Student: The target is a YqcC-like domain-containing protein: MDKYRHSMLLLEMLEAALRNAERWESAPPSNTALASAEPFAVDTLSCSQWLQWIFIPRMTQLIALKQPLPQHFELSPYVEEAMKHDSGVNIILGVTRELDNLFKAQ

The starting binder is a nanobody, numbered sequentially along its chain: EVQLVESGGRLVRTGGSLRLSCAASGRTFSINALGWFRQAPGKEREVVAAINAIFGETWHADFVKGRFTISRDNAKNTVYLQMNSLKPEDTAVYYCAAALTGYGISDFGYWGQGTQVTVSS

Predicted complex (target, then binder):
């Protein structure tokens, strides 16, 4: 499976994990929170909001446009710390660990 | 763990330029953001500029916009601060910092030792 197809699958699984954890929102955060925050929206967004409204759309756009994907990052340390008291954290970590494996090396 | 080592601080004249470097080592895959902070004598530490390690987006404090530019190399192990049009009020110890568990300015938890920048009139 090429990296674009693998990434798209994992992003779909991440959406499903967020929905299963009841962390998928139907309406976006305020434009102020999003706009003041390029690149640092996370001061006003929770971890699950950052995944839903920043990470997934940005990765999806790069895949759709065949642009280079970011490399050398991990999501799981962020999820683990930010959502450590969230009952849904393990569902989300199941997917972010796969993303980490895909993007950590090289 | 992440280790950060700054370099490049020195004495420069007002109006001069200087480039600071920060080398990151250790678990660099876990770095979400890199940034430059500064602390002048008797003042609180303040954020100067930051870069998102995943998407490469940059932010600069208003007091340095147009004068300072944060950047990184393609391997994401070194971040730079290009400082132009330096003023005496830019005199400070400059710190490189990394965020591992968040992407906000409040999430910077790993710090270098600092490098002294002195701007003479």
């Amino acid at each position: 499976m090429d990296k674009y197809r693998h990434s798209m699958l994992l992003l779909e699984m991440l959406e499903a994990a967020l929905r299963n954890a009841e962390r998928w929102e139907s309406a976006p955060p305020s434009n102020t929170a999003l706009a003041s925050a390029e690149p640092f929206a996370v001061d006003t967004l929770s971890c699950s909001q950052w995944l839903q409204w920043i990470f997934i759309p940005r990765m999806t756009q790069l895949i759709a446009l065949k642009q280079p994907l970011p490399q050398h990052f991990e999501l799981s340390p962020y999820v683990e710390e930010a959502m450590k008291h969230d009952s849904g954290v393990n569902i989300i970590l199941g997917v972010t660990r796969e993303l980490d494996n895909l993007f950590k090396a090289q | 763990e992440v280790q950060l080592v700054e370099s490049g601080g020195r004495l420069v004249r007002t109006g001069g330029s200087l480039r600071l470097s920060c080398a990151a080592s250790g678990r660099t895959f876990s770095i979400n953001a890199l940034g430059w902070f500064r602390q002048a004598p008797g003042k609180e530490r303040e954020v100067v500029a930051a870069i998102n390690a995943i998407f490469g987006e940059t932010w600069h404090a208003d007091f340095v916009k147009g004068r300072f530019t944060i950047s990184r190399d393609n391997a994401k192990n070194t971040v730079y601060l290009q400082m132009n049009s330096l003023k005496p009020e830019d005199t400070a110890v400059y710190y490189c910092a990394a965020a591992l568990t968040g992407y906000g300015i409040s999430d910077f938890g790993y710090w270098g030792q600092g490098t002294q920048v002195t701007v003479s009139s």

Where do they meet?

Tutor: Every structure and binding effect here is computed, and none is measured. The binder's CDR2 loop lies against target Pro39, Phe40, Trp50, Phe55, Met59, Pro70 and Phe73, a largely nonpolar surface, and forms a salt bridge with target Arg58. CDR1 sits by target Glu74, while CDR3 reaches target Phe40, Trp50 and Tyr78. Each trial makes swaps in the incumbent, the best binder so far, and is judged against it.

Student: Binder Phe55 rests against target Phe55, Arg58, Met59 and Pro70. Is Phe55 to Ile an improvement or a regression?

Tutor: A large predicted regression. No reliable bound arrangement emerges, so there are no new contacts to read. A shorter, branched side chain probably cannot cover the patch as the ring does.

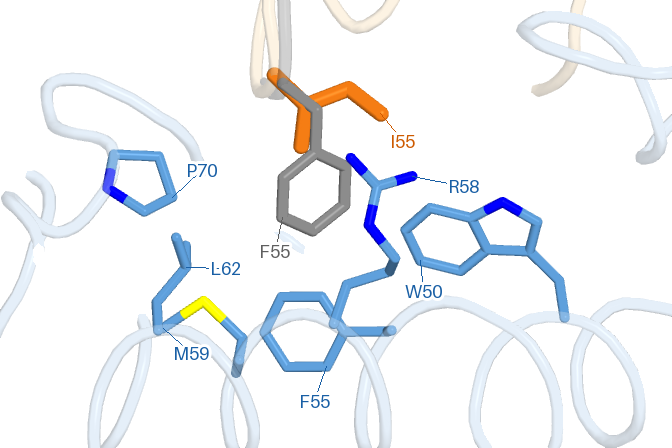
Binder Phe55 to Ile, overlaid on the incumbent's pose near target Phe55, Arg58 and Met59, with the old side chain gray, the new one orange and target residues blue. Dashes in these pictures mark polar contacts in a single prediction; some don't hold up in repeat predictions, and the text doesn't count them.

Student: Binder Asn52 touches target Pro39. How does Asn52 to Asp alter the interaction?

Tutor: The modelled interaction is greatly diminished, and the binder's placement becomes uncertain. The shapes are similar, so the likely cost is a negative charge against a nonpolar surface.

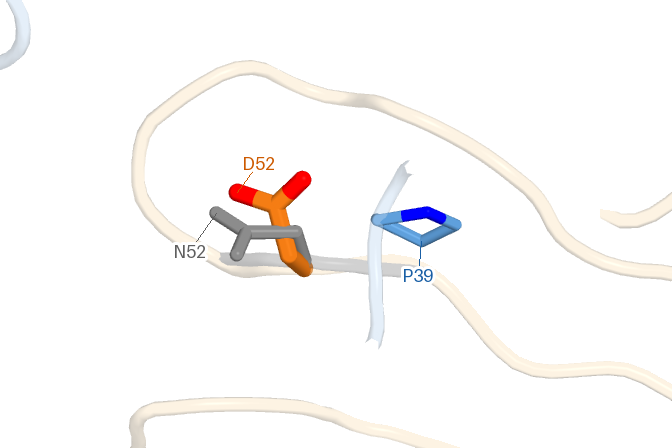
Binder Asn52 to Asp, overlaid on the incumbent's pose beside target Pro39.

Student: Binder Ser106 has no lasting contact with the target. Does Ser106 to Phe make a better or a worse binder?

Tutor: A far worse one, by prediction, with no convincing complex. The contacts don't explain it, though the loop may lack room for a ring.

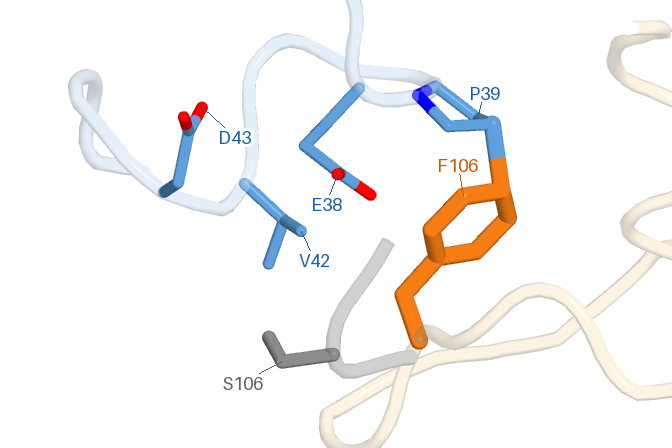
Binder Ser106 to Phe, with target Glu38, Pro39, Val42 and Asp43.

Student: Binder Phe108 lies against target Phe40. Does Phe108 to Leu leave affinity intact?

Tutor: No, predicted affinity drops sharply, and the binder finds no clear seat. Leucine is still hydrophobic, which suggests that the ring's size or flat face matters.

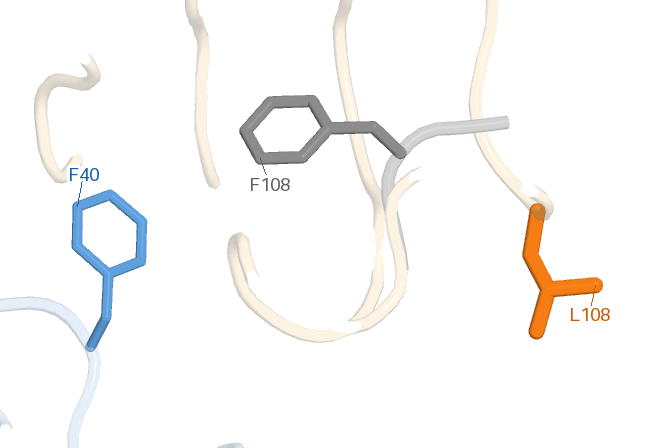
Binder Phe108 to Leu, overlaid on the incumbent's pose beside target Phe40.

Student: Binder Asp107 only grazes target Asp43. What does Asp107 to Lys do to affinity?

Tutor: It lowers computed affinity greatly, leaving no dependable pose. Lysine near an acidic target residue sounds attractive, so that contact doesn't explain the result. Perhaps the aspartate supports the binder's own loop.

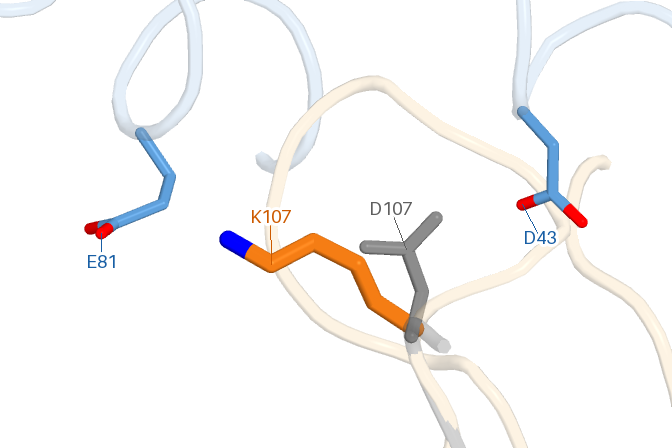
Binder Asp107 to Lys, overlaid on the incumbent's pose near target Asp43 and Glu81.

Student: Binder Phe29 touches target His72, Glu74 and Lys104, with a backbone hydrogen bond to Glu74. Binder Glu57 touches target Pro39 and pairs with Arg58. Could Phe29 to Trp with Glu57 to Ile cost some grip?

Tutor: Yes, the predicted grip loosens severely, and the complex is unresolved. Isoleucine cannot form the salt bridge and tryptophan may be too bulky, but the trial cannot separate the two.

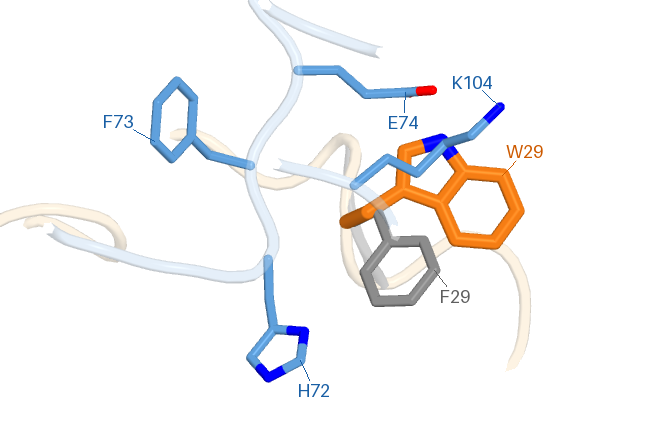
Binder Phe29 to Trp, overlaid on the incumbent's pose near target His72, Glu74 and Lys104.

Student: Back to binder Phe55, on target Phe55, Arg58, Met59 and Pro70. Is Phe55 to Trp an improvement or a regression?

Tutor: A large regression in predicted binding, with no trustworthy placement. Since both isoleucine and tryptophan fare badly, the patch seems to suit phenylalanine's particular size and shape.

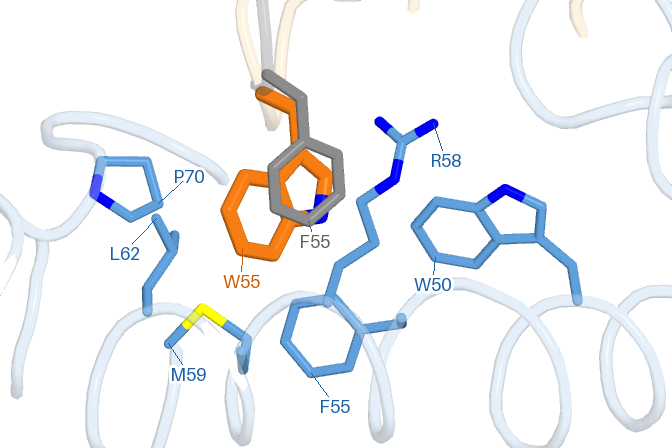
Binder Phe55 to Trp, with target Trp50, Phe55, Arg58, Met59 and Pro70.

Student: Binder Phe29 still lies on target His72, Glu74 and Lys104. How does Phe29 to Leu alter the interaction?

Tutor: The modelled interaction is enhanced, and this becomes the incumbent. Leucine leaves target Lys104 but keeps His72, Glu74 and the backbone hydrogen bond. Binder Ala50, Asn52 and Ile105 gain contacts with target Pro39, Phe40 and Glu38 respectively, while binder Lys76 loses its hydrogen bond to the backbone of target Gln71. The smaller side chain may let the binder settle closer to the target's Phe40 loop.

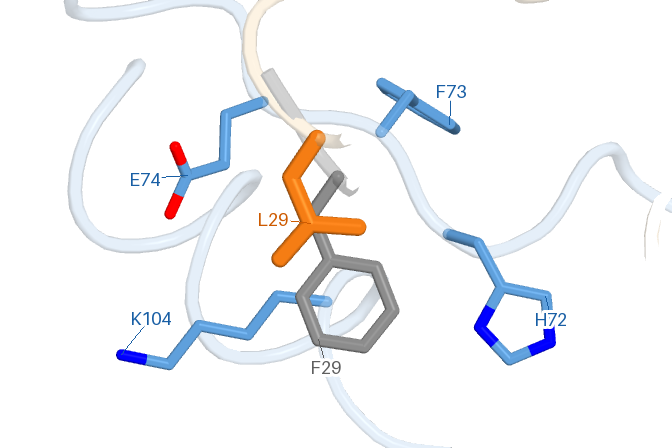
Binder Phe29 to Leu, with target His72, Phe73, Glu74 and Lys104.

Student: Binder Tyr103 now sits among target Val42, Trp50 and Tyr78. Does Tyr103 to Phe make a better or a worse binder?

Tutor: A better one in the predictions, so Phe103 joins Leu29 in the incumbent. The ring keeps the same neighbours. Only the hydroxyl goes, and this mostly nonpolar spot probably repays it poorly for shedding water.

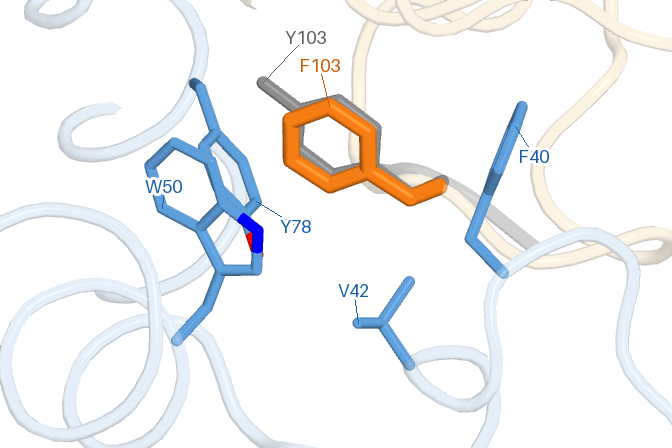
Binder Tyr103 to Phe, with target Phe40, Val42, Trp50 and Tyr78.

Student: Binder Ala50 meets target Pro39 and Phe40. Does Ala50 to Val leave affinity intact?

Tutor: No, expected affinity falls steeply, and no clear binding mode remains. The space is probably too tight for two extra methyl groups.

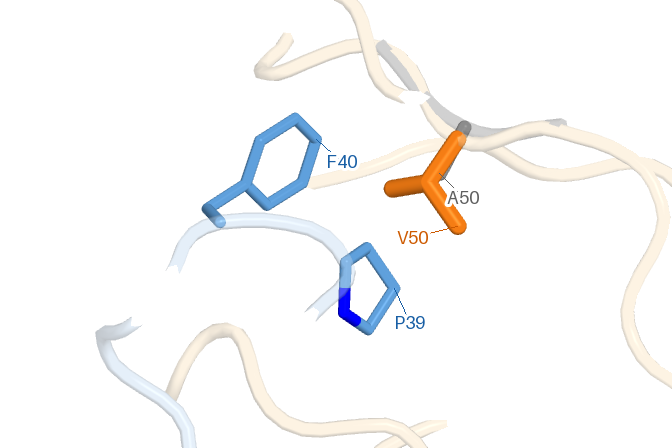
Binder Ala50 to Val, overlaid on the incumbent's pose beside target Pro39 and Phe40.

Student: Take that same alanine along with binder Ile54, which contacts target Trp50, Pro70 and Phe73. What do Ala50 to Pro and Ile54 to Phe do to affinity?

Tutor: Together they lower predicted affinity greatly, and the pose is uncertain. Proline may distort the backbone, or phenylalanine may crowd its neighbours. Neither can be blamed alone.

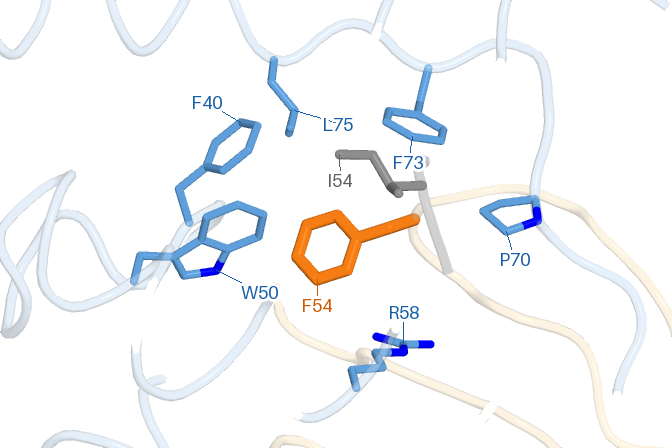
Binder Ile54 to Phe, with target Trp50, Pro70, Phe73 and Leu75.

Student: Could Ile54 to Trp alone, against target Trp50, Pro70 and Phe73, cost the binder some grip?

Tutor: Yes, the modelled grip loosens a great deal, with no credible complex. This swap does isolate the position, and suggests that the hollow holding isoleucine cannot take so large a ring.

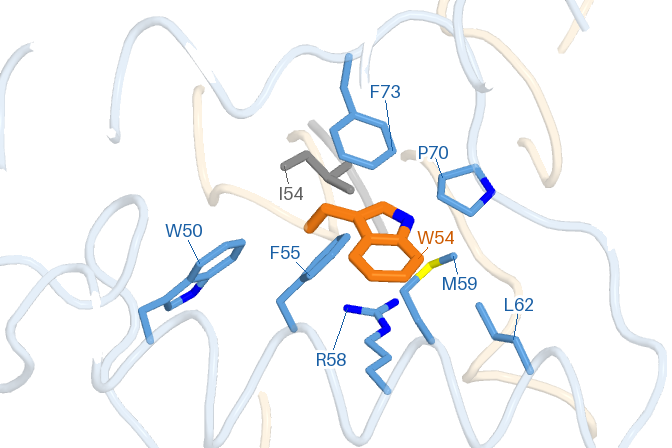
Binder Ile54 to Trp, with target Trp50, Phe55, Pro70 and Phe73.

Student: Binder Ser30 hydrogen-bonds to target Glu74 and touches Pro77. Is Ser30 to Asp an improvement or a regression?

Tutor: A large computed regression, without a settled pose. Aspartate replaces a hydrogen-bond donor with a negative charge, which the target's glutamate probably repels.

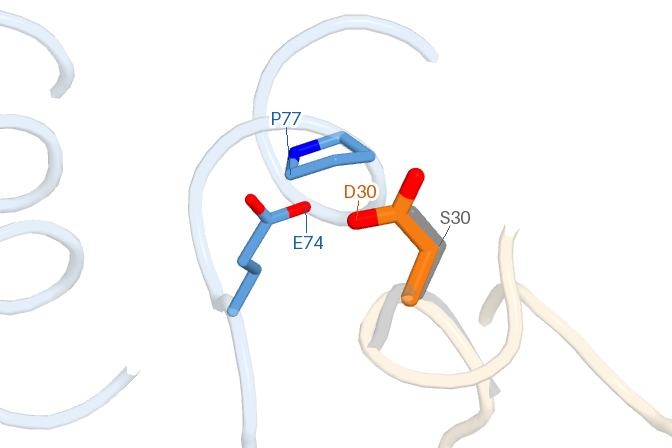
Binder Ser30 to Asp, overlaid on the incumbent's pose near target Glu74 and Pro77.

Student: Binder Asn32 hardly reaches target Tyr78, and binder Glu57 forms the salt bridge with target Arg58. How do Asn32 to Leu and Glu57 to Asp alter the interaction?

Tutor: The predicted interaction is enhanced, and both swaps enter the incumbent. Leu32 rests on target Tyr78, while Asp57 keeps the salt bridge and meets target Phe40. Binder Ile105 gains a backbone hydrogen bond to target Glu38, and binder Thr101 leaves target Glu81. Added nonpolar contact and a shorter, less flexible acid could each help, but their shares are unknown.

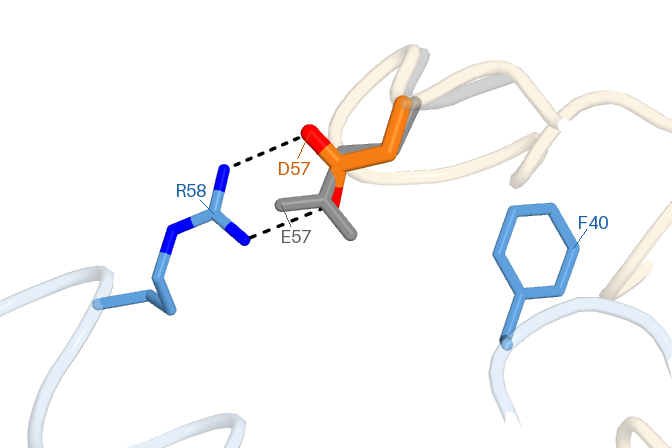
Binder Glu57 to Asp, with target Phe40 and Arg58.

Student: In this incumbent, binder Asp107 makes no consistent target contact. Does Asp107 to Leu make a better or a worse binder?

Tutor: A worse one, as modelled. Leucine finds no steady partner either. Binder Ala50 loses target Pro39, binder Asn52 loses target Phe40, and binder Ile105 loses its hydrogen bond to target Glu38. With lysine also unfavorable, the aspartate may help hold CDR3 in shape.

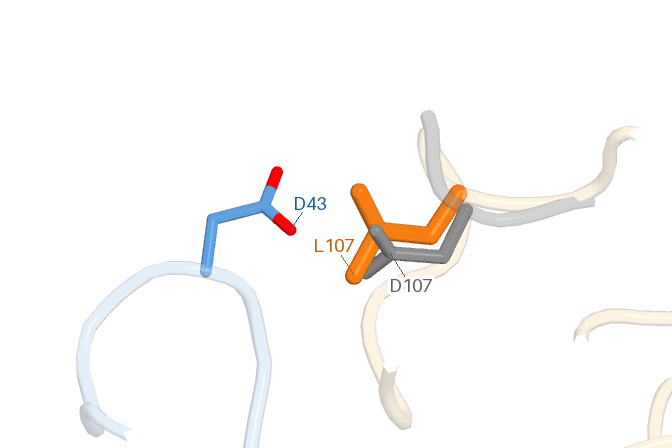
Binder Asp107 to Leu, with target Asp43.

Student: Binder Gly104 just brushes target Glu38, Val42 and Asp43. Does Gly104 to Ser leave affinity intact?

Tutor: Yes, predicted affinity is about the same, so the incumbent keeps glycine. Serine touches target Asp43 and hydrogen-bonds to its backbone, but the bond from binder Ile105 to target Glu38 disappears. The gain and loss may cancel.

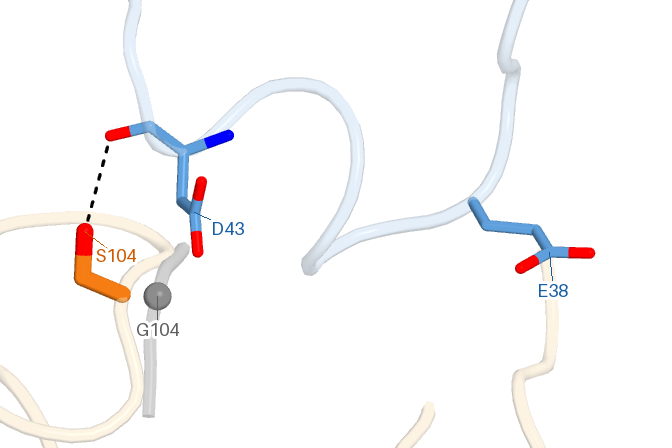
Binder Gly104 to Ser, with target Glu38 and Asp43.

Student: Binder Asp57 touches target Phe40 and pairs with Arg58, while binder Phe103 lies among target Val42, Trp50 and Tyr78. Could Asp57 to Tyr with Phe103 to Ile cost some grip?

Tutor: Yes, the computed grip loosens drastically, and the binder cannot be placed reliably. The pair removes both the charge for the salt bridge and a ring among aromatic neighbours, and either loss might be responsible.

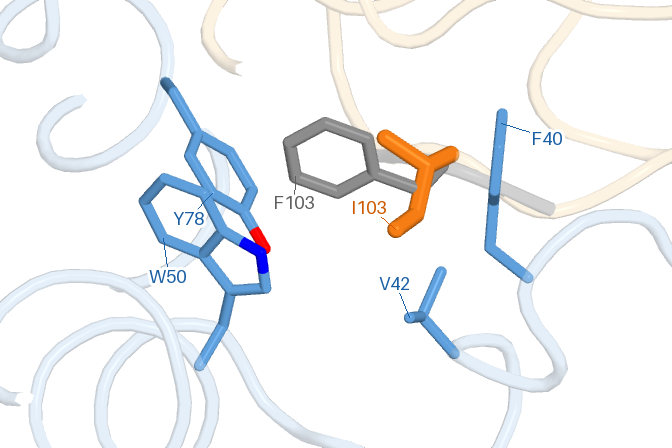
Binder Phe103 to Ile, overlaid on the incumbent's pose near target Val42, Trp50 and Tyr78.

Student: Which design ranks best overall?

Tutor: The one carrying Phe29 to Leu, Asn32 to Leu, Glu57 to Asp and Tyr103 to Phe. It is predicted to bind far better than the start, with a confidently modelled interface. Its sequence is: EVQLVESGGRLVRTGGSLRLSCAASGRTLSILALGWFRQAPGKEREVVAAINAIFGDTWHADFVKGRFTISRDNAKNTVYLQMNSLKPEDTAVYYCAAALTGFGISDFGYWGQGTQVTVSS

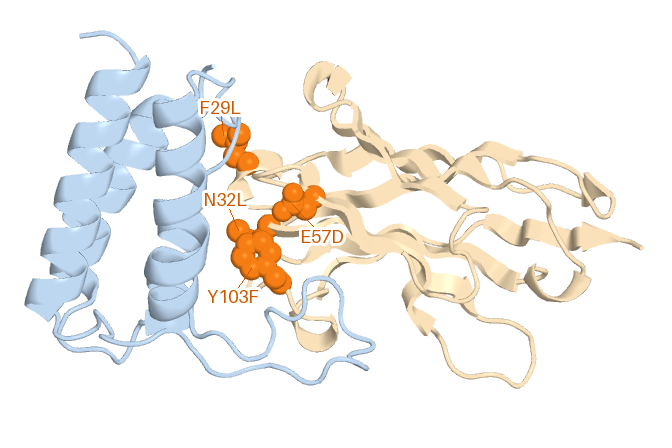
The whole final complex, with the target pale blue, the binder pale orange and side chains that differ from the start as orange spheres.

Student: So what does this target want from a binder?

Tutor: The predictions favor nonpolar side chains of closely matched size. Binder Ile54 and Phe55 cover the patch around target Trp50 and Pro70, and binder Phe103 suits target Val42, Trp50 and Tyr78 better than tyrosine does. Against the target's Pro39 and Phe40 loop, they favor a small Ala50 and a neutral Asn52 on the binder. Binder Trp59 also covers that loop, though no trial varies it, and binder Phe108 is preferred to leucine.

Around that core, they favor binder Leu29 and a hydrogen-bond donor, Ser30, by target Glu74. They also favor binder Asp57 facing target Arg58 and binder Leu32 on target Tyr78, judged only as a pair.

On the binder, they argue against extra bulk at positions 50, 54, 55 and 106, giving up the ring at 55 or 108, and negative charge at 30 or 52. They also favor keeping Ser106 and Asp107, which appear to matter despite having little direct contact with the target.